# Reshaping a nanobody interface against a DUF3168 protein

The target is a DUF3168 domain-containing protein from Rhodobacterales.

Target sequence: MLGIKGYIMSLTAGQQAMIARIINMPGRPNLVLPAGPAADCPRYVVQEAGGAQRTVGLDGHTDSTPEIIVRVETNTKYSVENAELVAALVALFRPGDRFDGVTIIDAPLPRPALPTTRGIYAVPIRIRGQYSF

Starting nanobody, numbered sequentially rather than by an antibody scheme: QVQLVESGGGLVQAGGSLRLSCAASGSTSNLLIMGWYRQAPGKQREVVATSWITGLTLYADSVKGRFTISRDNDKNTVDLQMNNLKPEDTADYYCRAFVVTSTGVVKPYWGQGTQVTVSS

In silico complex, binder last:
């Protein structure tokens, strides 16, 4: 990955809309984009997705099913807090929600917590939508 | 570390226009988003329009078609052209910037605000 600017420029319009929605979420924890060591917990960490990424507007392509993965990270002793932050993300992207060309069809999918590393309890959440202009 | 200075607010009659401007200074190398928020008396602060460094612009439904955000990445400025103003647009308008740190953290900054009053 080409660092922060390279990551940002690789985002599709739908991915940007989803990230913008998290950016503006009232009371959200620290939000971290892929680049390096994360901020203090609690935090939402946008994961760099495996596979191809698209450049918005350069070749006219539009990603009609944008997807982001967000890790909800908390200190291990606060696992109840993690569940609440996961629930807040699920509630932010409910089926039927429409924003900035994105429509949420399926509720976000929390995955099993990752192995604890350096006292961090992490739950990845897949957020996927349909995008149209 | 980032300072935001707004200008352009004032009193205008319904149907009129105003242009707000915001200039960012300081540690501006990674300004991800610049935008405008507003807070009317007795109401919660709400997003009005944002401009991503990528060129993506996003608008609140209440202002679509009437307001236009524009951003100059060389000057680190963001302007809000407000046309066909309505009394319900009366609010304090705030510039906001989101900067991405070297560790990927998205940090917000606020300007001091500028008052817009739309008389009927």
């Amino acid at each position: 990955m080409l660092g922060i600017k390279g990551y940002i420029m690789s985002l599709t319009a739908g991915q940007q809309a989803m990230i913008a929605r998290i950016i503006n979420m009232p009371g959200r924890p620290n939000l971290v984009l892929p680049a390096g060591p994360a901020a203090d917990c609690p935090r939402y960490v946008v994961q760099e997705a495996g596979g191809a990424q698209r450049t918005v507007g350069l070749d006219g392509h539009t990603d009609s099913t944008p997807e982001i993965i967000v890790r909800v990270e908390t200190n291990t002793k606060y696992s109840v807090e993690n569940a609440e932050l996961v629930a807040a993300l699920v509630a932010l992207f409910r089926p039927g929600d429409r924003f900035d060309g994105v429509t949420i069809i399926d509720a976000p999918l929390p995955r099993p917590a990752l192995p604890t590393t350096r006292g961090i309890y992490a739950v990845p959440i897949r957020i996927r939508g349909q995008y149209s202009f | 570390q980032v300072q935001l200075v707004e200008s352009g607010g004032g009193l205008v009659q319904a149907g009129g226009s105003l242009r707000l401007s915001c200039a960012a200074s300081g540690s501006t190398s990674n300004l991800l988003i610049m935008g405008w928020y507003r807070q009317a008396p007795g109401k919660q602060r709400e997003v009005v329009a944002t401009s991503w460094i990528t060129g993506l612009t996003l608008y609140a439904d209440s202002v679509k078609g009437r307001f236009t955000i524009s951003r100059d990445n060389d000057k680190n400025t963001v302007d809000l052209q407000m046309n066909n103003l309505k009394p319900e647009d009366t609010a304090d308008y705030y510039c906001r910037a989101f900067v991405v740190t070297s560790t990927g953290v998205v940090k917000p900054y606020w300007g001091q605000g500028t008052q817009v009053t739309v008389s009927s």

All structures and binding outcomes here are computed predictions, and none has been checked by experiment.

## 1. T103Q

Binder T103, in CDR3, rests against P37 in a target loop. Replacing it with glutamine is computed to be favorable, and this design becomes the baseline. Q103 only grazes target V32, G36, P37 and A38. A longer polar side chain may suit this loop, although such light contacts do not establish the reason.

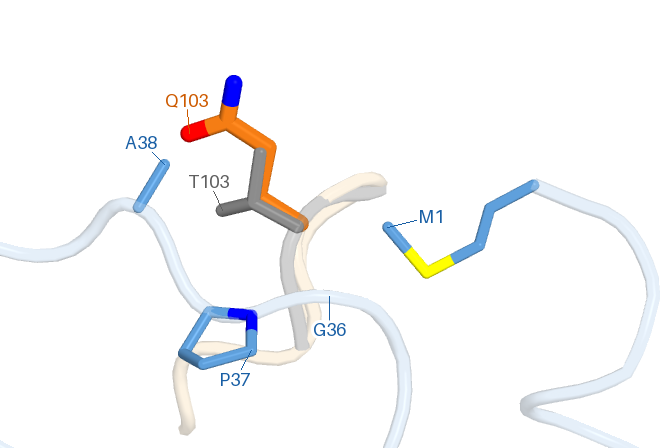
T103Q beside target G36, P37 and A38, with the old side chain in gray, the new one in orange and target residues in blue. Only one of the repeated predictions is pictured each time, with dashes for its possible hydrogen bonds; the description keeps to bonds found in a majority of the models.

## 2. L32I, L58N and F98Y

Binder L32 in CDR1 touches target I8, binder L58 in CDR2 touches target D100, and binder F98 in CDR3 touches target I23. With all three replaced, predicted affinity decreases sharply, so the baseline stays. No reliable bound arrangement emerges. Altered branching at 32 or added polarity at 58 or 98 could be responsible, but their effects cannot be separated.

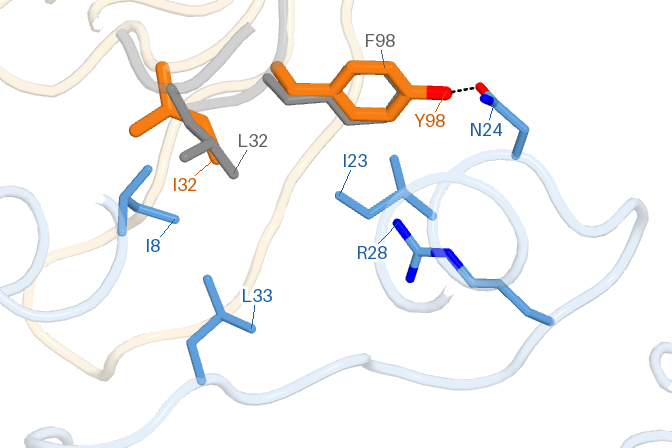
F98Y and L32I, shown with target I8, I23, N24, R28 and L33.

## 3. T101S

Binder T101, in CDR3, has no persistent contact with the target. Removing its methyl group to give serine is expected to hurt, and threonine is retained. S101 makes no lasting contact either, so the contacts leave this result unexplained. An effect on the loop's own shape is one possibility.

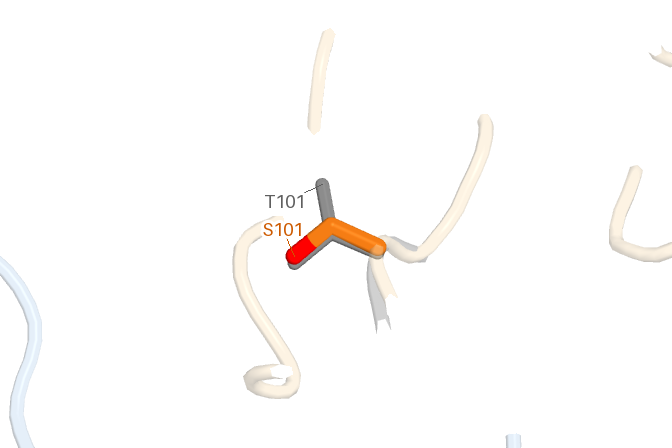
T101S, with no target residue near enough to be drawn.

## 4. G104R

Binder G104, in CDR3, forms a backbone-to-backbone hydrogen bond with target L33. Arginine here is computed to be strongly unfavorable, and the baseline is unchanged. The nanobody cannot be placed on the target with confidence, so there are no new contacts to interpret. In this sequence context, the loop may struggle to accommodate a long, charged side chain.

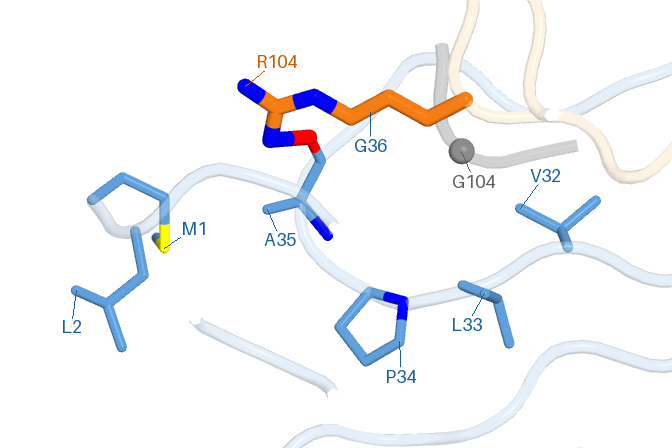
G104R beside the target stretch from V32 to G36.

## 5. W52A, V100I and G104F

In CDR2, binder W52 lies against Q16, I19 and A20 on a target helix. In CDR3, binder V100 touches target I4 and L33, while binder G104 bonds to the backbone of that same L33. Together the replacements are expected to hurt greatly, and none is kept.

The modelled complex is too uncertain to read. Alanine removes a broad packing surface, while isoleucine and phenylalanine add bulk to CDR3, and any of these changes might contribute.

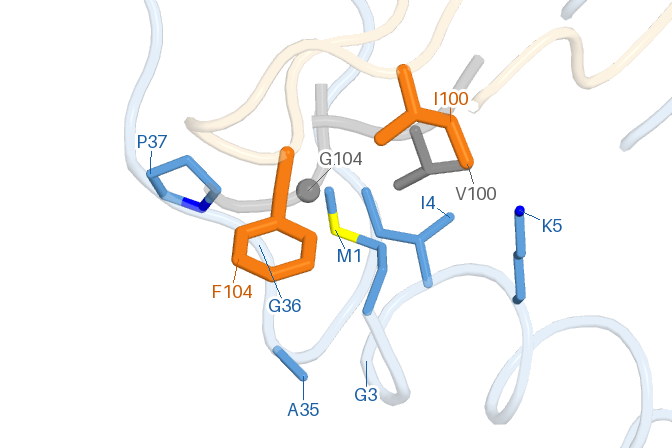
G104F and V100I, with target residues including I4, K5, A35, G36 and P37.

## 6. I33T, L58V and F98Y

Binder I33, in CDR1, brushes target I23, against which binder F98 also sits, and binder L58 meets target D100. Predicted affinity decreases steeply with these replacements, which are discarded. Again, no dependable binding position is found. F98Y is shared with design 2, making its added hydroxyl a suspect, but neither design isolates it.

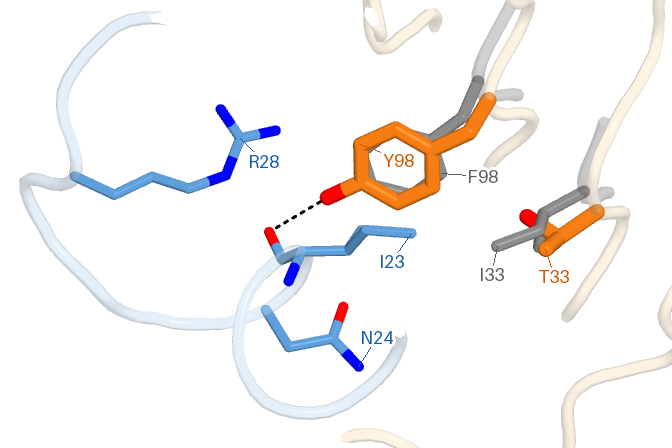
F98Y and I33T, shown with target I23, N24 and R28.

## 7. L56W

Binder L56, in CDR2, sits against A13 and Q16 on the target helix. With tryptophan, predicted affinity increases, and the replacement joins the baseline.

W56 keeps those partners and also reaches target A17 and D100. The small alanine side chains probably leave a shallow surface that a broad indole ring covers well. Elsewhere, binder V105 gains contact with target N30, while binder framework residue Y37 loses its hydrogen bond and packing with target N24.

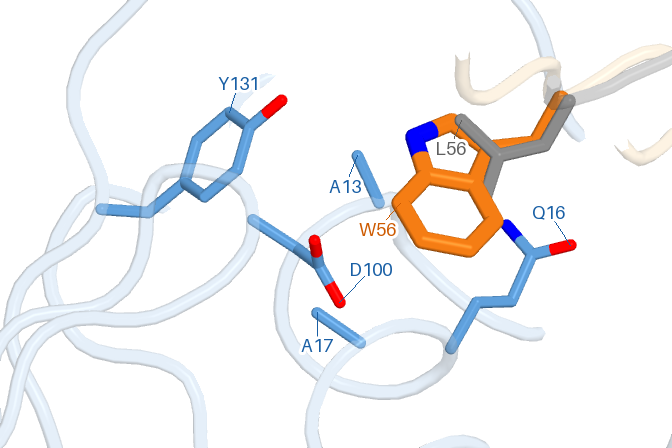
L56W among target A13, Q16, A17, D100 and Y131.

## 8. W56Y

Binder W56 now spans target A13, Q16, A17 and D100. Exchanging it for tyrosine is computed to be unfavorable, so tryptophan stays. Y56 holds on to only target Q16 and A17, suggesting that the smaller ring covers too little of the patch. The hydrogen bond from binder Y37 to target N24 returns, and binder V105 leaves target N30.

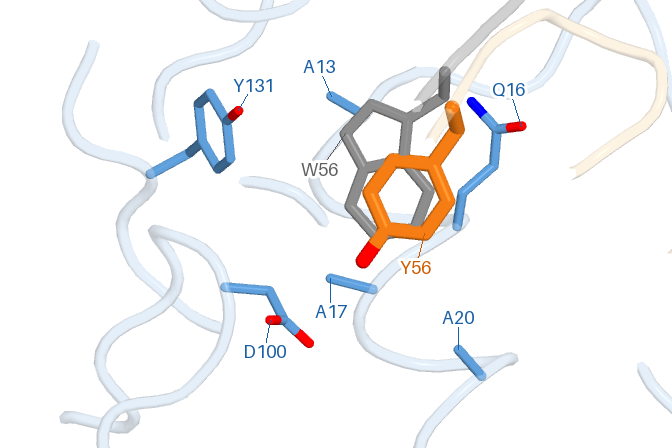
W56Y, shown with target A13, Q16, A17, A20 and D100.

## 9. L58Q

Binder L58 places a nonpolar side chain against the acidic target D100. Glutamine is expected to help, and this design is the new baseline.

Q58 preserves the packing and adds a hydrogen bond to target D100, plausibly because its amide offers the donor that leucine lacks. Binder Y37 also regains its bond to target N24, and binder W56 reaches target A20. Binder V105 and V106 lose contact with target N30 and I23, respectively.

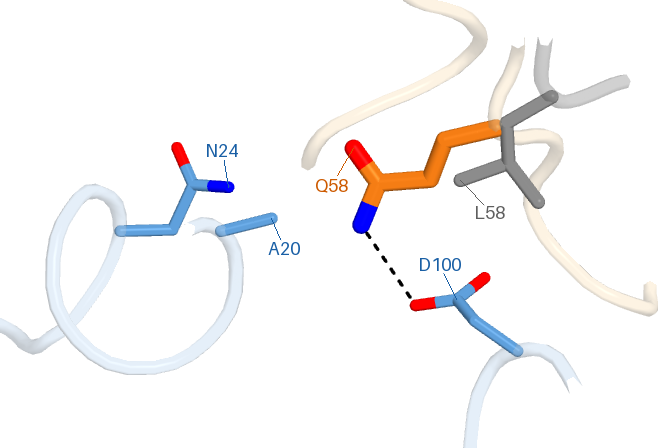
L58Q beside target A20, N24 and D100.

## 10. R96K

At the base of CDR3, binder R96 makes only glancing contact with target N24. Predicted affinity is essentially unchanged with lysine, and the baseline keeps arginine. K96 has no consistent target partner. The replacement preserves the positive charge and gives up only a marginal contact, which probably explains the indifference.

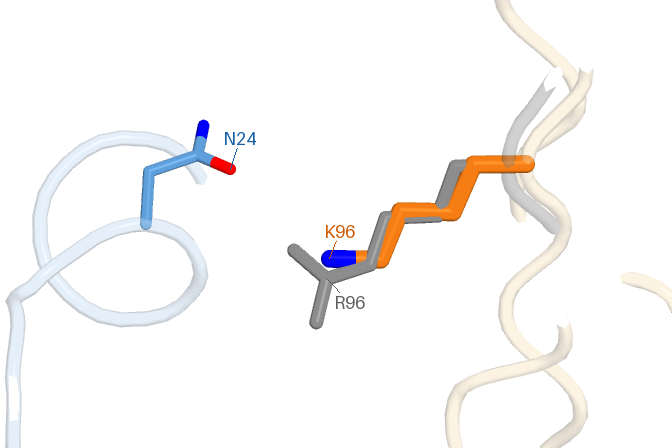
R96K, shown with target N24.

## 11. T28I

Binder T28, in CDR1, does not steadily engage the target. Isoleucine is computed to be about neutral and is not adopted. I28 is similarly unengaged, so its extra nonpolar surface presumably finds nothing on the target to cover.

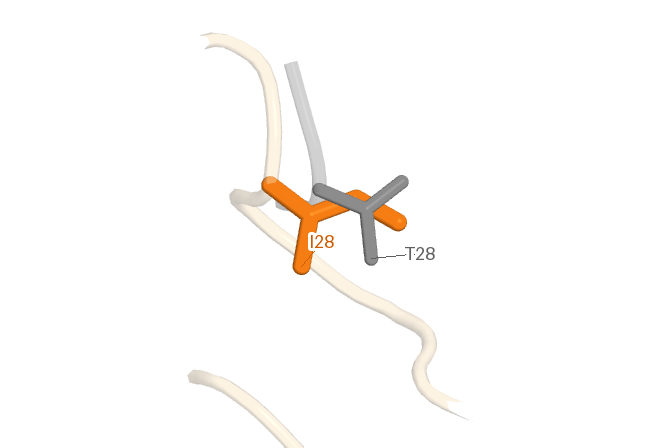
T28I, with no target residue within drawing distance.

## 12. I53L, F98D and G104R

Binder I53, in CDR2, skims target I8. Binder F98 rests on target I23, and binder G104 makes its backbone bond with target L33. The combination is computed to be favorable, and all three replacements enter the baseline.

Binder L53 lightly touches target I8 and M9, and binder D98 only just reaches target I23. Binder R104 retains the backbone bond, lies along target I4, L33, A35 and G36, and hydrogen-bonds to the backbone of target P34. Binder R96 gains a hydrogen bond to target N24, though it also comes near the like-charged target R28. Binder V105 trades target A39 for N30.

G104R alone is strongly unfavorable in design 4, so its effect appears to depend on context. The accompanying replacements, or those adopted at 56 and 58, may allow arginine to settle against the target loop. No single replacement can take the credit.

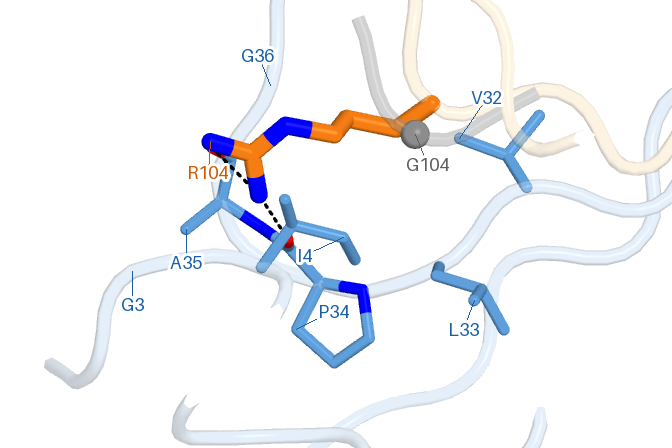
G104R, shown with target G3, I4 and the stretch from V32 to G36.

## 13. W56Y

In the updated baseline, binder W56 still covers target A13, Q16, A17 and D100. Predicted affinity decreases with tyrosine, and the replacement is dropped. This time Y56 contacts target A13 and Q16, and binder Y37 loses its packing against target N24. The details differ from design 8, but reduced coverage is the likely cost in both.

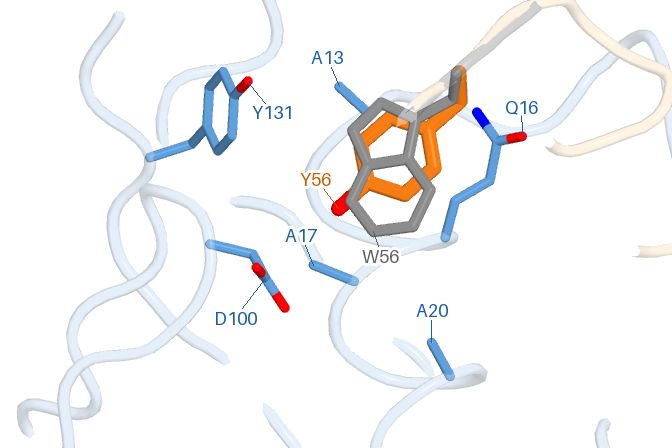
W56Y beside target A13, Q16, A17, D100 and Y131.

## 14. W56Q

Here a flexible amide replaces the binder W56 ring that lies across target A13, Q16, A17 and D100. The change is expected to hurt, leaving the baseline as it is.

Q56 merely brushes target A13, Q16 and Y131. Binder Q58 loses its hydrogen bond to target D100, and binder W52 and Y37 lose packing with target I23 and N24, respectively. Tryptophan may therefore help position other interface residues as well as supplying its own contacts.

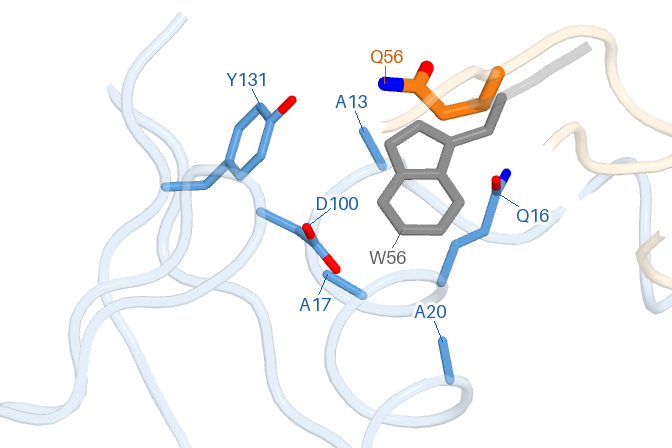
W56Q among target A13, Q16, A17, D100 and Y131.

## 15. V106K

Binder V106, in CDR3, nestles against target I23, L31 and L33 and pairs its backbone with that of the strand residue L31. Lysine is computed to be unfavorable, so valine remains.

K106 makes no sustained target contact, probably because a charged side chain suits this nonpolar patch poorly. The loop seems to shift: binder Q103 now meets target I4 and bonds to the backbone of target L33, while binder R104 reaches target A39. Binder Y37 loses its hold on target N24.

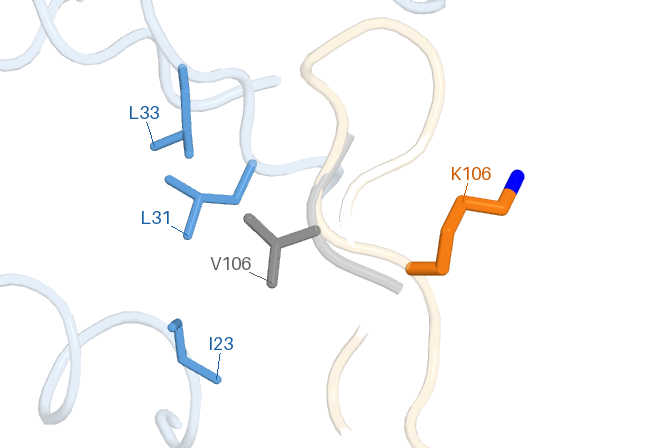
V106K beside target I23, L31 and L33.

## 16. V100Y

Binder V100 sits against the nonpolar target residues I4 and L33. Tyrosine brings a large decrease in predicted affinity and is not carried forward.

Y100 keeps both partners and even adds a hydrogen bond to the backbone of target L33. However, binder R104 loses its own backbone bond there, along with its packing against target I4 and L33, and touches target P37 instead. The bulky ring probably displaces arginine, so a local gain comes at a greater cost nearby.

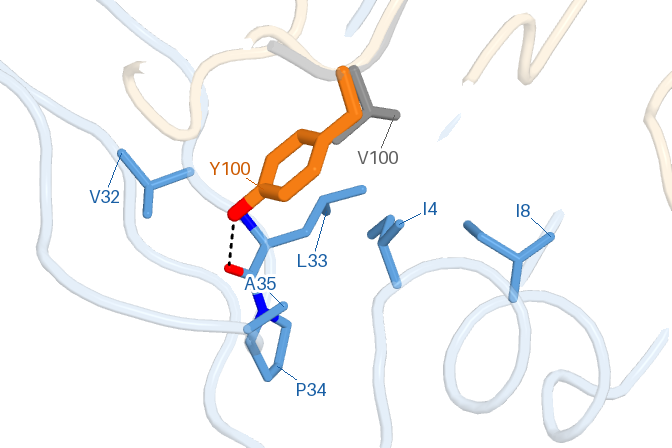
V100Y, shown with target I4, I8 and the stretch from V32 to A35.

## 17. L53I, W56Y and V105A

Binder L53 grazes target I8 and M9, binder W56 covers target A13, Q16, A17 and D100, and binder V105 in CDR3 leans on target N30. These replacements are together expected to hurt, and the baseline stands.

Binder I53 skims target I8, binder Y56 no longer rests on target D100, and binder A105 has only faint contact with target L31, V32 and A39. Binder Q103 gains packing and a backbone bond with target A39. The earlier tyrosine designs make W56Y a likely contributor, while the effects of the other replacements remain unresolved.

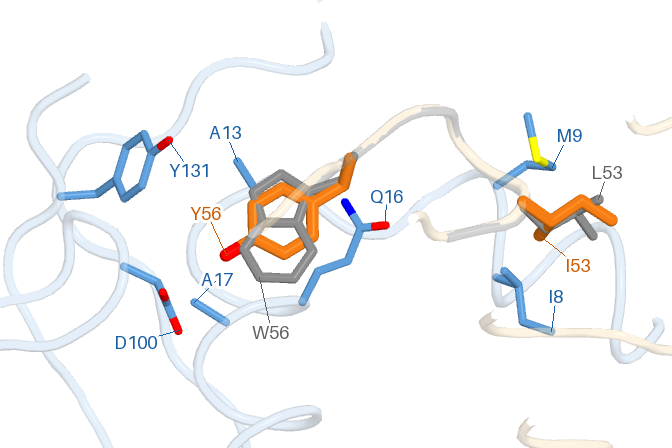
W56Y and L53I, shown with target I8, M9, A13, Q16, A17 and D100.

## What this target wants from a binder

The best overall is design 12, which carries I53L, L56W, L58Q, F98D, T103Q and G104R. It is computed to be far more favorable than the starting nanobody, and its interface is predicted with confidence.

Final sequence: QVQLVESGGGLVQAGGSLRLSCAASGSTSNLLIMGWYRQAPGKQREVVATSWLTGWTQYADSVKGRFTISRDNDKNTVDLQMNNLKPEDTADYYCRADVVTSQRVVKPYWGQGTQVTVSS

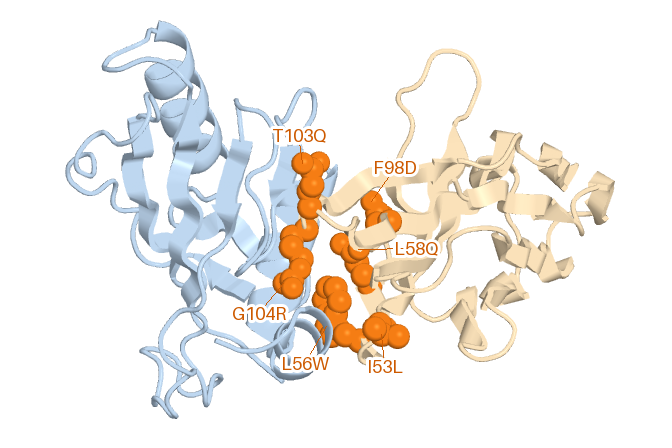
The whole final complex, with the target in pale blue, the binder in pale orange and side chains that differ from the start as orange spheres.

Along the target helix from A13 to N24, the predictions favor broad aromatic surfaces from CDR2. Binder W52 covers target Q16, I19, A20 and I23, although it is never replaced alone. At binder position 56, tryptophan is preferred over leucine, tyrosine and glutamine. Polar partners surround this packing: binder T54 bonds to target Q16, binder Y37 and R96 bond to target N24, and glutamine at binder position 58 suits target D100 better than leucine does.

Along the target strand and loop from N30 to A38, the predictions favor a CDR3 that preserves backbone pairing, from binder 106 to target L31 and from binder 104 to target L33. Compact, nonpolar valines suit binder positions 100 and 106. Glutamine is favored at binder 103, where it bonds to the backbone of target A38 in the final model. Arginine at binder 104 makes extensive contacts in the final sequence but should not be assumed to transfer to other backgrounds.

The predictions argue against shrinking binder W56, putting a bulky ring at 100, introducing lysine at 106 or trimming T101 to serine. Combinations containing F98Y also warrant caution. Overall, they favor wide coverage of the helix together with CDR3 side chains that leave the backbone hydrogen bonds intact.